Sequence variants of a minibinder against RNA pyrophosphohydrolase

The target is RNA pyrophosphohydrolase from Rickettsiales.

Target sequence: MSDLYRLGIGIMMINQNDQVFVAERIKPKGAWQMPQGGIDKNESPKKALYREAMEEMGTNNFSIITESKNWYQYDFPLIYQNKWFNGKYRGQKQKWFLLKFLGDDNEININLYTPEFADWKWIDINKLENIIVDFKKSMYKKFQMNLRK

Starting binder sequence: PKEILNEYLEALDEVEKVLENNGSDEEKEKAGERFLKAAKNVGENLGFENDIEFAVIVLSIKKGVKLKEEEDKAEFLEFLRAHKEEVSKLL

All structures and mutation effects described here come from computation, and none has been measured experimentally.

1. What does N50Y do in a loop of the binder? Prediction: It ranks lower than the parent sequence, meaning the best design so far, and is dropped. N50 makes a backbone hydrogen bond with target K69, whereas Y50 makes one with target T66. The binder shifts, and its E49 leaves target K69, which suggests that the bulky ring does not fit the original arrangement.

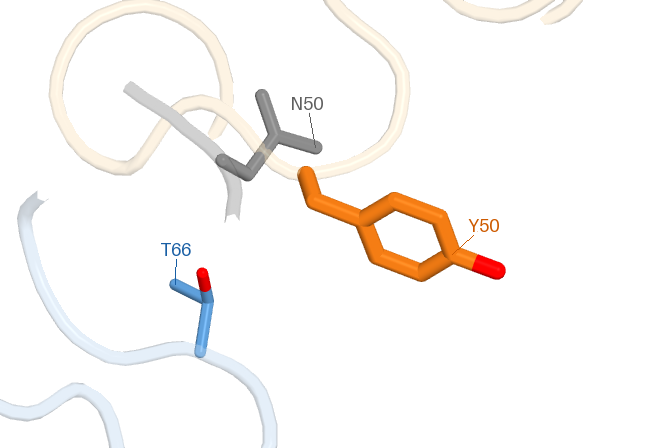
Close-up of N50Y, with the old side chain in gray, the new one in orange and target T66 in blue. The close-ups each come from a single predicted structure, whose polar contacts are dashed; the discussion ignores those that don't recur across predictions.

2. How does I52F, in binder helix 3, affect the design? Prediction: The modelled interaction gets stronger, and I52F enters the parent sequence. Both side chains rest against target S68, W96, F97 and L98, but the phenyl ring exchanges Y72 for M12 and F135. It probably fills this largely hydrophobic pocket better, outweighing the loss of hydrogen bonds to target N70 and Y140 elsewhere.

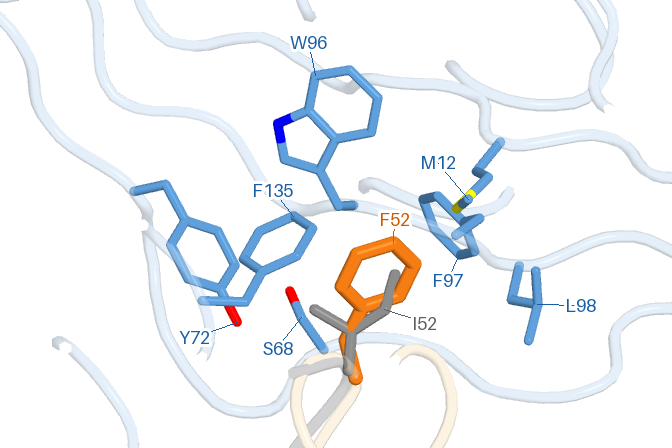
I52F with target M12, S68, Y72, W96, F97, L98 and F135.

3. What follows from F76V in binder helix 4? Prediction: The mutation is computed to be unfavorable. F76 lies against target M139, while the shorter valine only grazes target L147. Binder E75, E78 and A82 also lose their packing around target Y140 and F143, so the ring may help seat this helix. F76 stays.

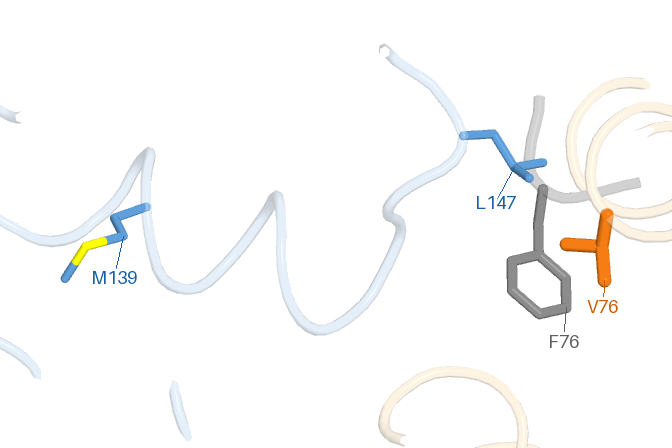
F76V with target M139 and L147.

4. Does swapping isomers with L59I matter in binder helix 3? Prediction: The variant ranks lower and is set aside. Isoleucine keeps leucine's contacts with target I14 and I125 but trades D18 for L98. Since both residues are hydrophobic, shape is the likely cause: isoleucine branches next to the backbone, which generally suits a helix less well.

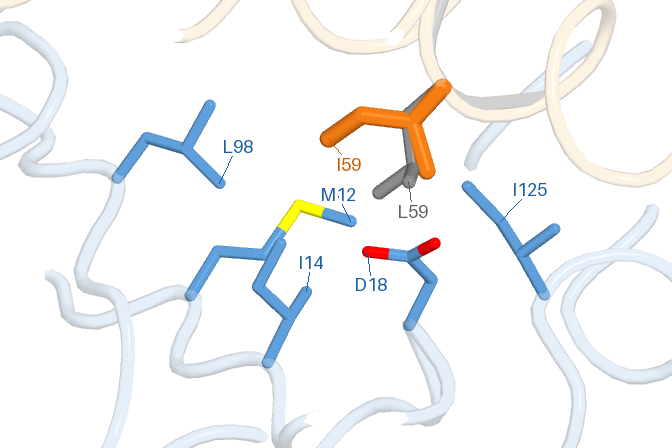
L59I with target I14, D18, L98 and I125.

5. What about a polar amide at the same position, L59N? Prediction: The modelled interaction gets weaker, so L59 remains. Asparagine only skims target I14, D18, L98 and I125. The binder moves, separating its F52 from target M12 and its V65 from target N126. An amide is presumably a poor partner for this mostly aliphatic patch.

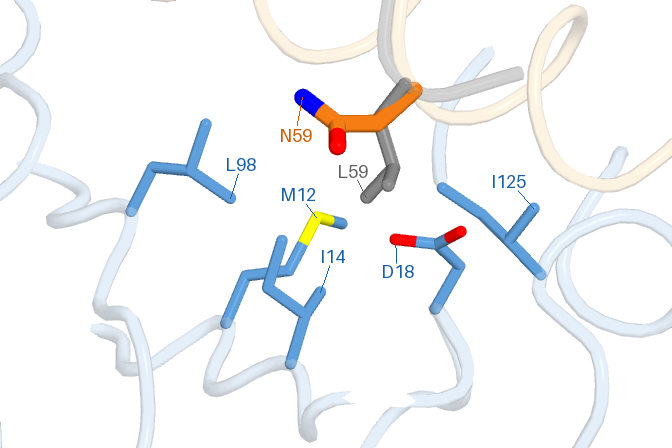
L59N with target I14, D18, L98 and I125.

6. How does S60M, a longer side chain in binder helix 3, fare? Prediction: It ranks about level with the parent sequence and is not adopted. Serine just brushes target I125 and I132, whereas methionine settles against I125. That gain may be offset elsewhere, as binder V56 leaves target F135 and binder K68 loses its salt bridge to target E129.

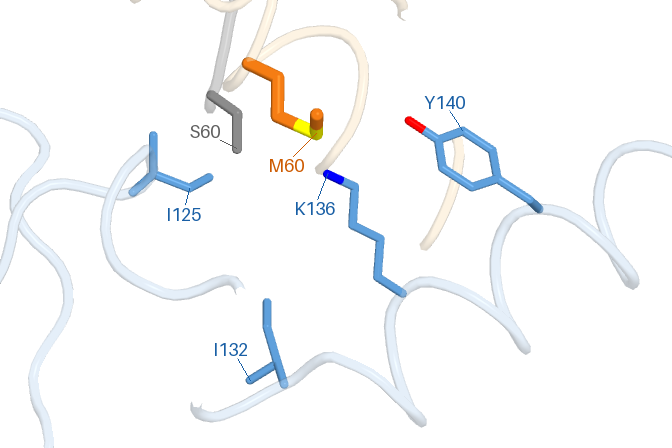
S60M with target I125, I132, K136 and Y140.

7. What is the effect of E78I in binder helix 4? Prediction: This change is computed to be unfavorable, and E78 is retained. Glutamate leans on target F143, but isoleucine finds no lasting contact despite being more hydrophobic. The salt bridge from binder K68 to target E129 also disappears, though neither loss is necessarily the cause.

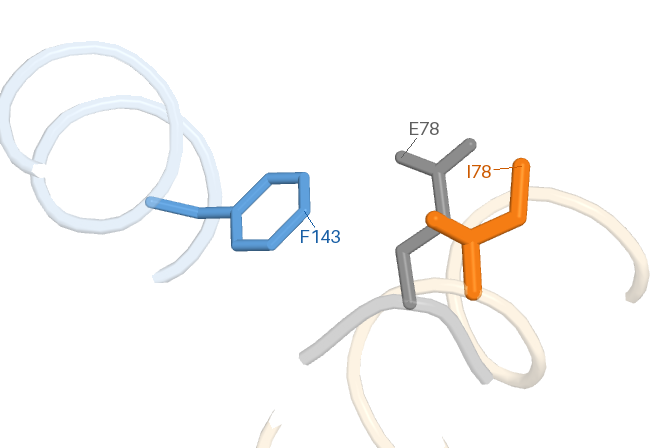
E78I with target F143.

8. What happens when S60Y puts an aromatic ring on binder helix 3? Prediction: The modelled interaction is essentially unchanged, and S60 stays. In place of serine's glancing contacts, tyrosine packs against target I125 and I132 and hydrogen bonds to the backbone of target I125 and L128. These added contacts do not explain the neutral result.

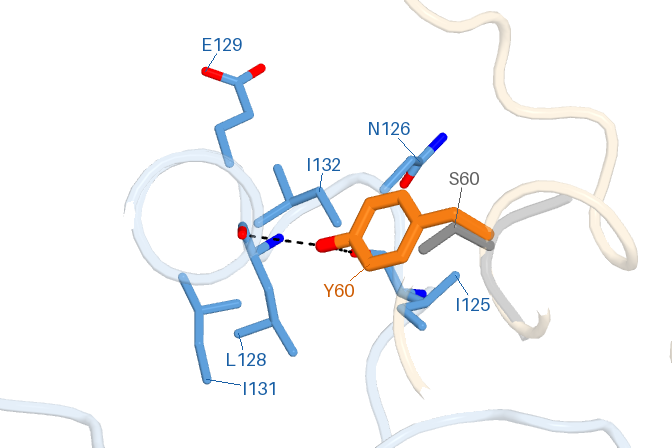
S60Y with target I125, L128 and I132.

9. How does the binder loop respond to N50V? Prediction: The mutation is computed to be neutral and is not carried forward. In the current parent sequence, N50 only grazes target T66 through K69. V50 makes a backbone hydrogen bond with T66, as the lower-ranking Y50 does, so that bond alone seems to offer little.

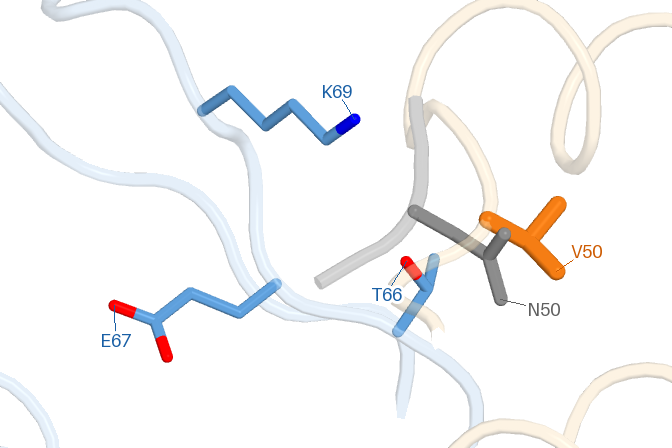
N50V with target T66, E67 and K69.

10. Does reversing a charge in binder helix 4 with E78K make a difference? Prediction: The ranking hardly moves, leaving the parent sequence as it is. Lysine lies against target F143 just as glutamate does. The bridge between binder K68 and target E129 is lost here without a penalty, making it an unlikely sole explanation for the E78I result.

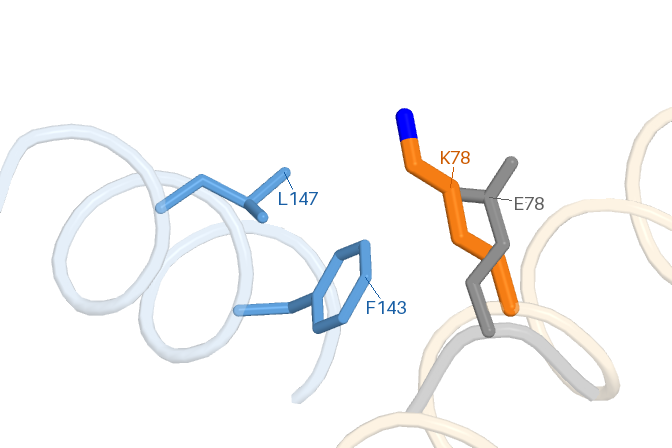
E78K with target F143 and L147.

11. And if E78D shortens that side chain while keeping its charge? Prediction: The modelled interaction stays about the same, and E78 is kept. Aspartate scarcely reaches target F143, so glutamate's packing there appears dispensable. With either charge tolerated and isoleucine disfavored, this binder position may simply prefer a polar residue.

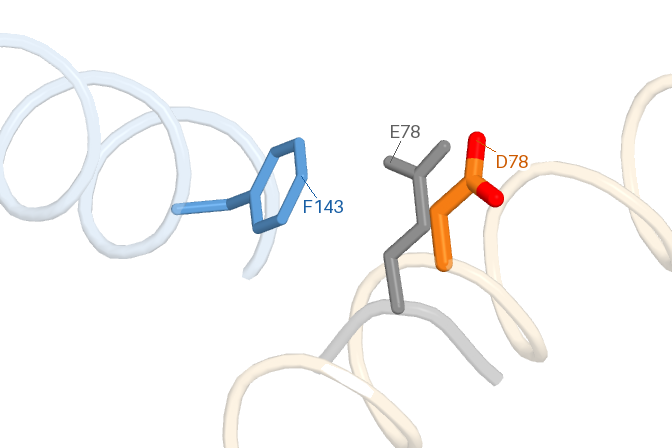
E78D with target F143.

12. What comes of replacing a ring with an aliphatic side chain, F52L, in binder helix 3? Prediction: Leucine ranks lower and is not kept. It retains target S68, W96 and L98 and picks up Y72, but gives up M12, F97 and F135. The pattern resembles that of the starting isoleucine, suggesting that hydrophobicity needs the ring's size and shape to fill this pocket.

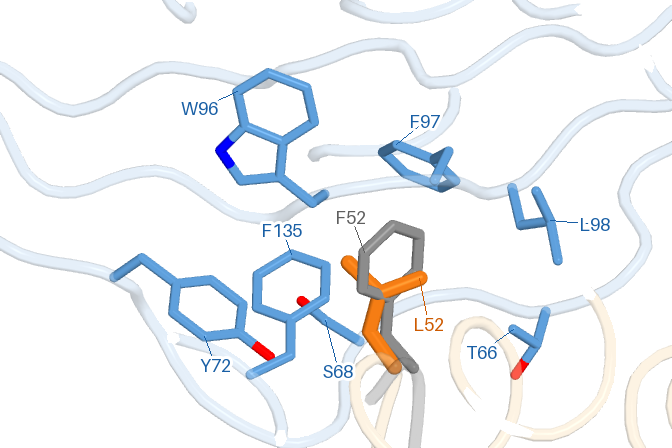
F52L with target S68, Y72, W96, F97, L98 and F135.

13. How does F52A, which leaves a methyl group there, compare? Prediction: The modelled interaction weakens, and F52 stays. Of the ring's target partners, alanine keeps only S68. The binder shifts, bringing its L5 to target L147 and its V42 to target F143, but these contacts apparently cannot make up for the vacated pocket.

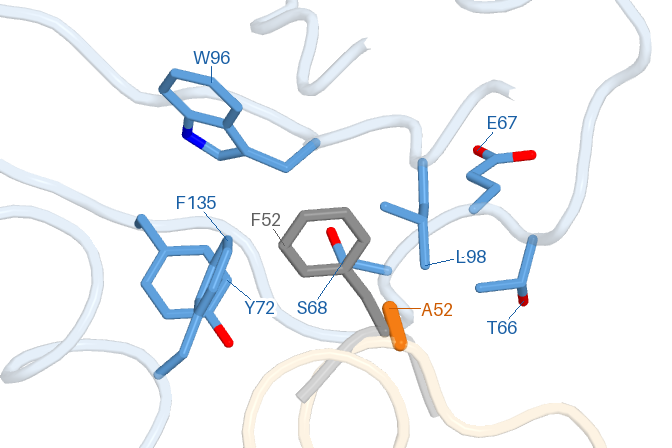
F52A with target S68, Y72, W96, L98 and F135.

14. What does the polar mutation F52N do at this site? Prediction: It ranks far lower and is discarded. Whereas F52 sits among target W96, F97, L98 and F135, the N52 binder cannot be placed reliably, so it has no contacts to interpret. A plausible reason is the cost of burying an amide among nonpolar side chains.

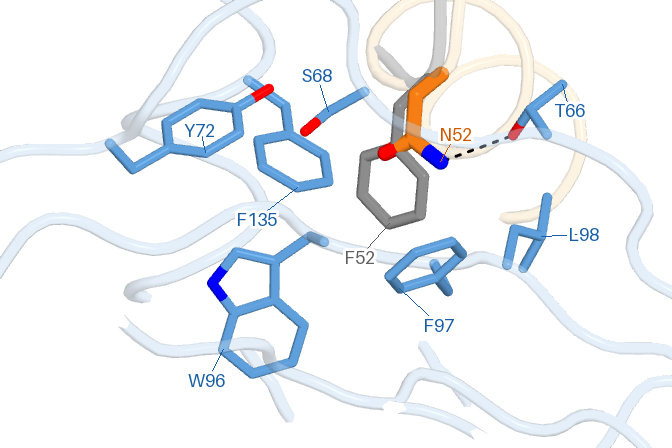
F52N with target Y72, W96, F97, L98 and F135.

15. What results from F48L in a binder loop? Prediction: The mutation is computed to be favorable and joins I52F in the parent sequence. F48 has no consistent target contact, while leucine nestles against target M139 and F143. The binder repositions, with its L46 reaching target F143 and N146 and its L5 reaching target L147, although its F52 leaves target M12 and its L59 leaves target I14. The smaller side chain may allow a better overall seating.

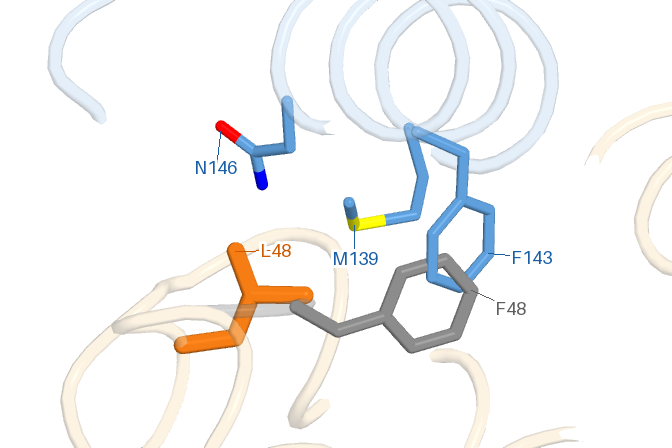
F48L with target M139, F143 and N146, the old binder overlaid on the new pose.

16. How does A82V, in binder helix 4, fare? Prediction: It ranks higher, and the parent sequence takes on V82. Alanine and valine both merely brush target Y140, and the target contacts just gained by binder L5 and L46 disappear. The contacts do not account for the improvement.

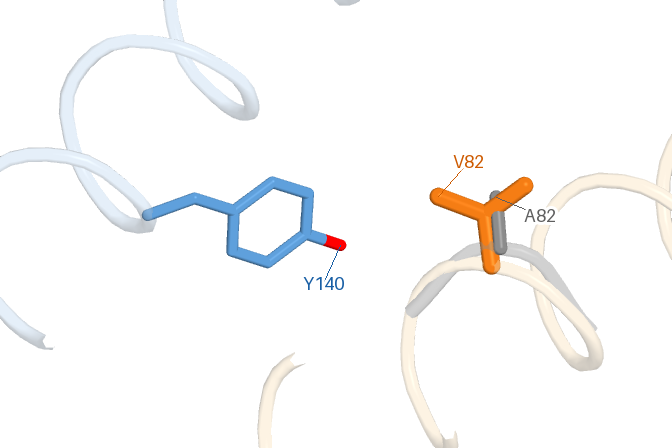
A82V with target Y140.

17. What happens with E53W in binder helix 3? Prediction: The modelled interaction gets much weaker, so E53 remains. Both residues pack against target Y72, F135 and M139, but glutamate also hydrogen bonds to Y72 and forms a salt bridge with target K142. Tryptophan touches K142 without pairing with its charge. The lost polar bonds probably matter, and bulk may too, since binder V56 and I57 part from target I132 and K136, respectively.

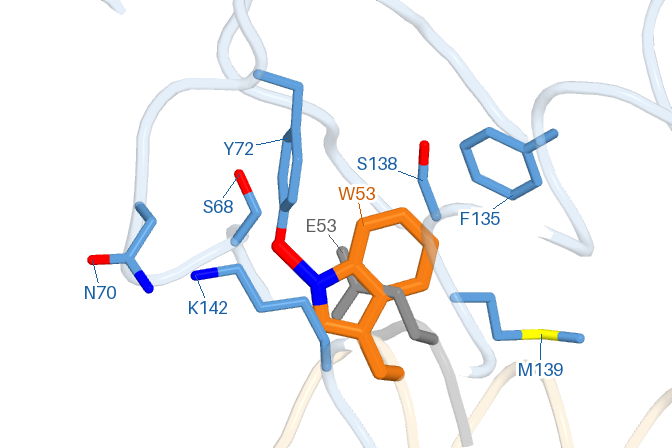
E53W with target Y72, F135, M139 and K142.

18. With V82 present, what does L48F do in the binder loop? Prediction: Restoring the ring is computed to be strongly unfavorable, and L48 is retained. Leucine's packing against target M139 gives way to no stable contact. As the binder shifts, it loses the salt bridge from its D51 to target K142 and the backbone hydrogen bond from its S60 to target N126. This supports the idea that position 48 influences how the whole binder sits.

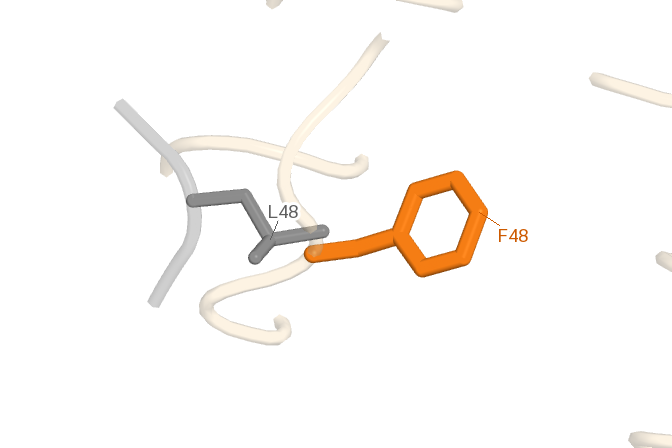
L48F, with the old binder overlaid on the new pose and no target residue near enough to draw.

19. Does removing a charge with D72V matter in binder helix 4? Prediction: The variant ranks about the same and is not adopted. Aspartate forms a salt bridge with target K127, whereas valine simply rests against target N126 and K127. That packing, and a new hydrogen bond from binder S60 to target K136, may compensate for the missing bridge.

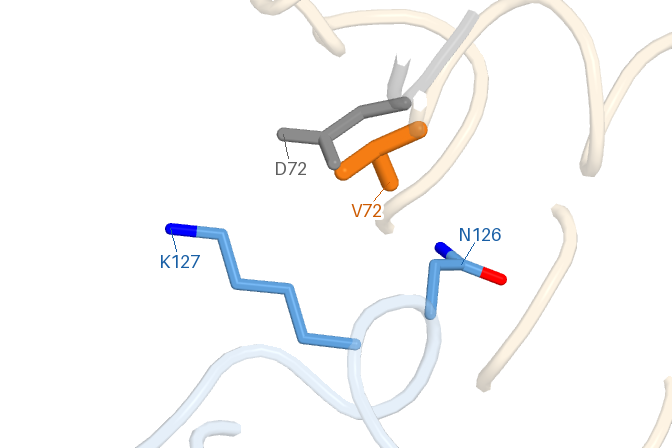
D72V with target N126 and K127.

The best design overall carries F48L, I52F and A82V. It ranks far higher than the start, and its interface is predicted with confidence.

Final binder sequence: PKEILNEYLEALDEVEKVLENNGSDEEKEKAGERFLKAAKNVGENLGLENDFEFAVIVLSIKKGVKLKEEEDKAEFLEFLRVHKEEVSKLL

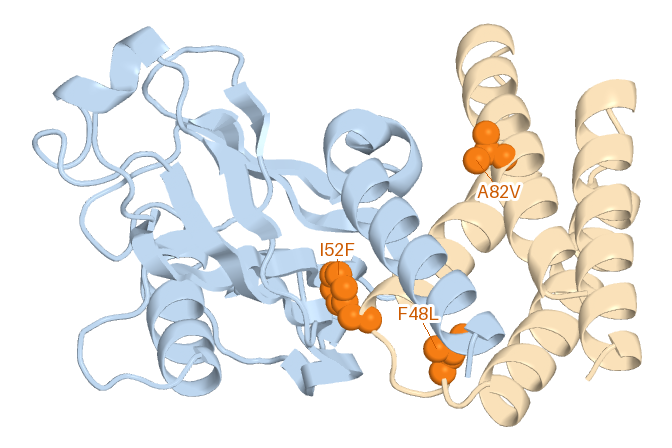
The final complex, with the target in pale blue, the binder in pale orange and the side chains changed by F48L, I52F and A82V as orange spheres.

What does this target want from a binder? The predictions favor an interface built around binder helix 3. Phenylalanine is the best residue tried at position 52, facing target W96, F97, L98 and F135. Beside it, glutamate at 53 pairs with target Y72 and K142, and leucine at 59 covers target I125. In the preceding loop, leucine at 48 is favored against target M139. In helix 4, valine outranks alanine at 82 for unclear reasons, and phenylalanine outranks valine at 76, though that comparison precedes the shift caused by F48L.

The predictions argue against smaller or polar residues at binder position 52, tryptophan at 53, isoleucine or asparagine at 59, phenylalanine at 48, tyrosine at 50 and isoleucine at 78. They leave room for methionine or tyrosine at 60, valine at 50 or 72, and either charge at 78, with no clear gain expected from any of these.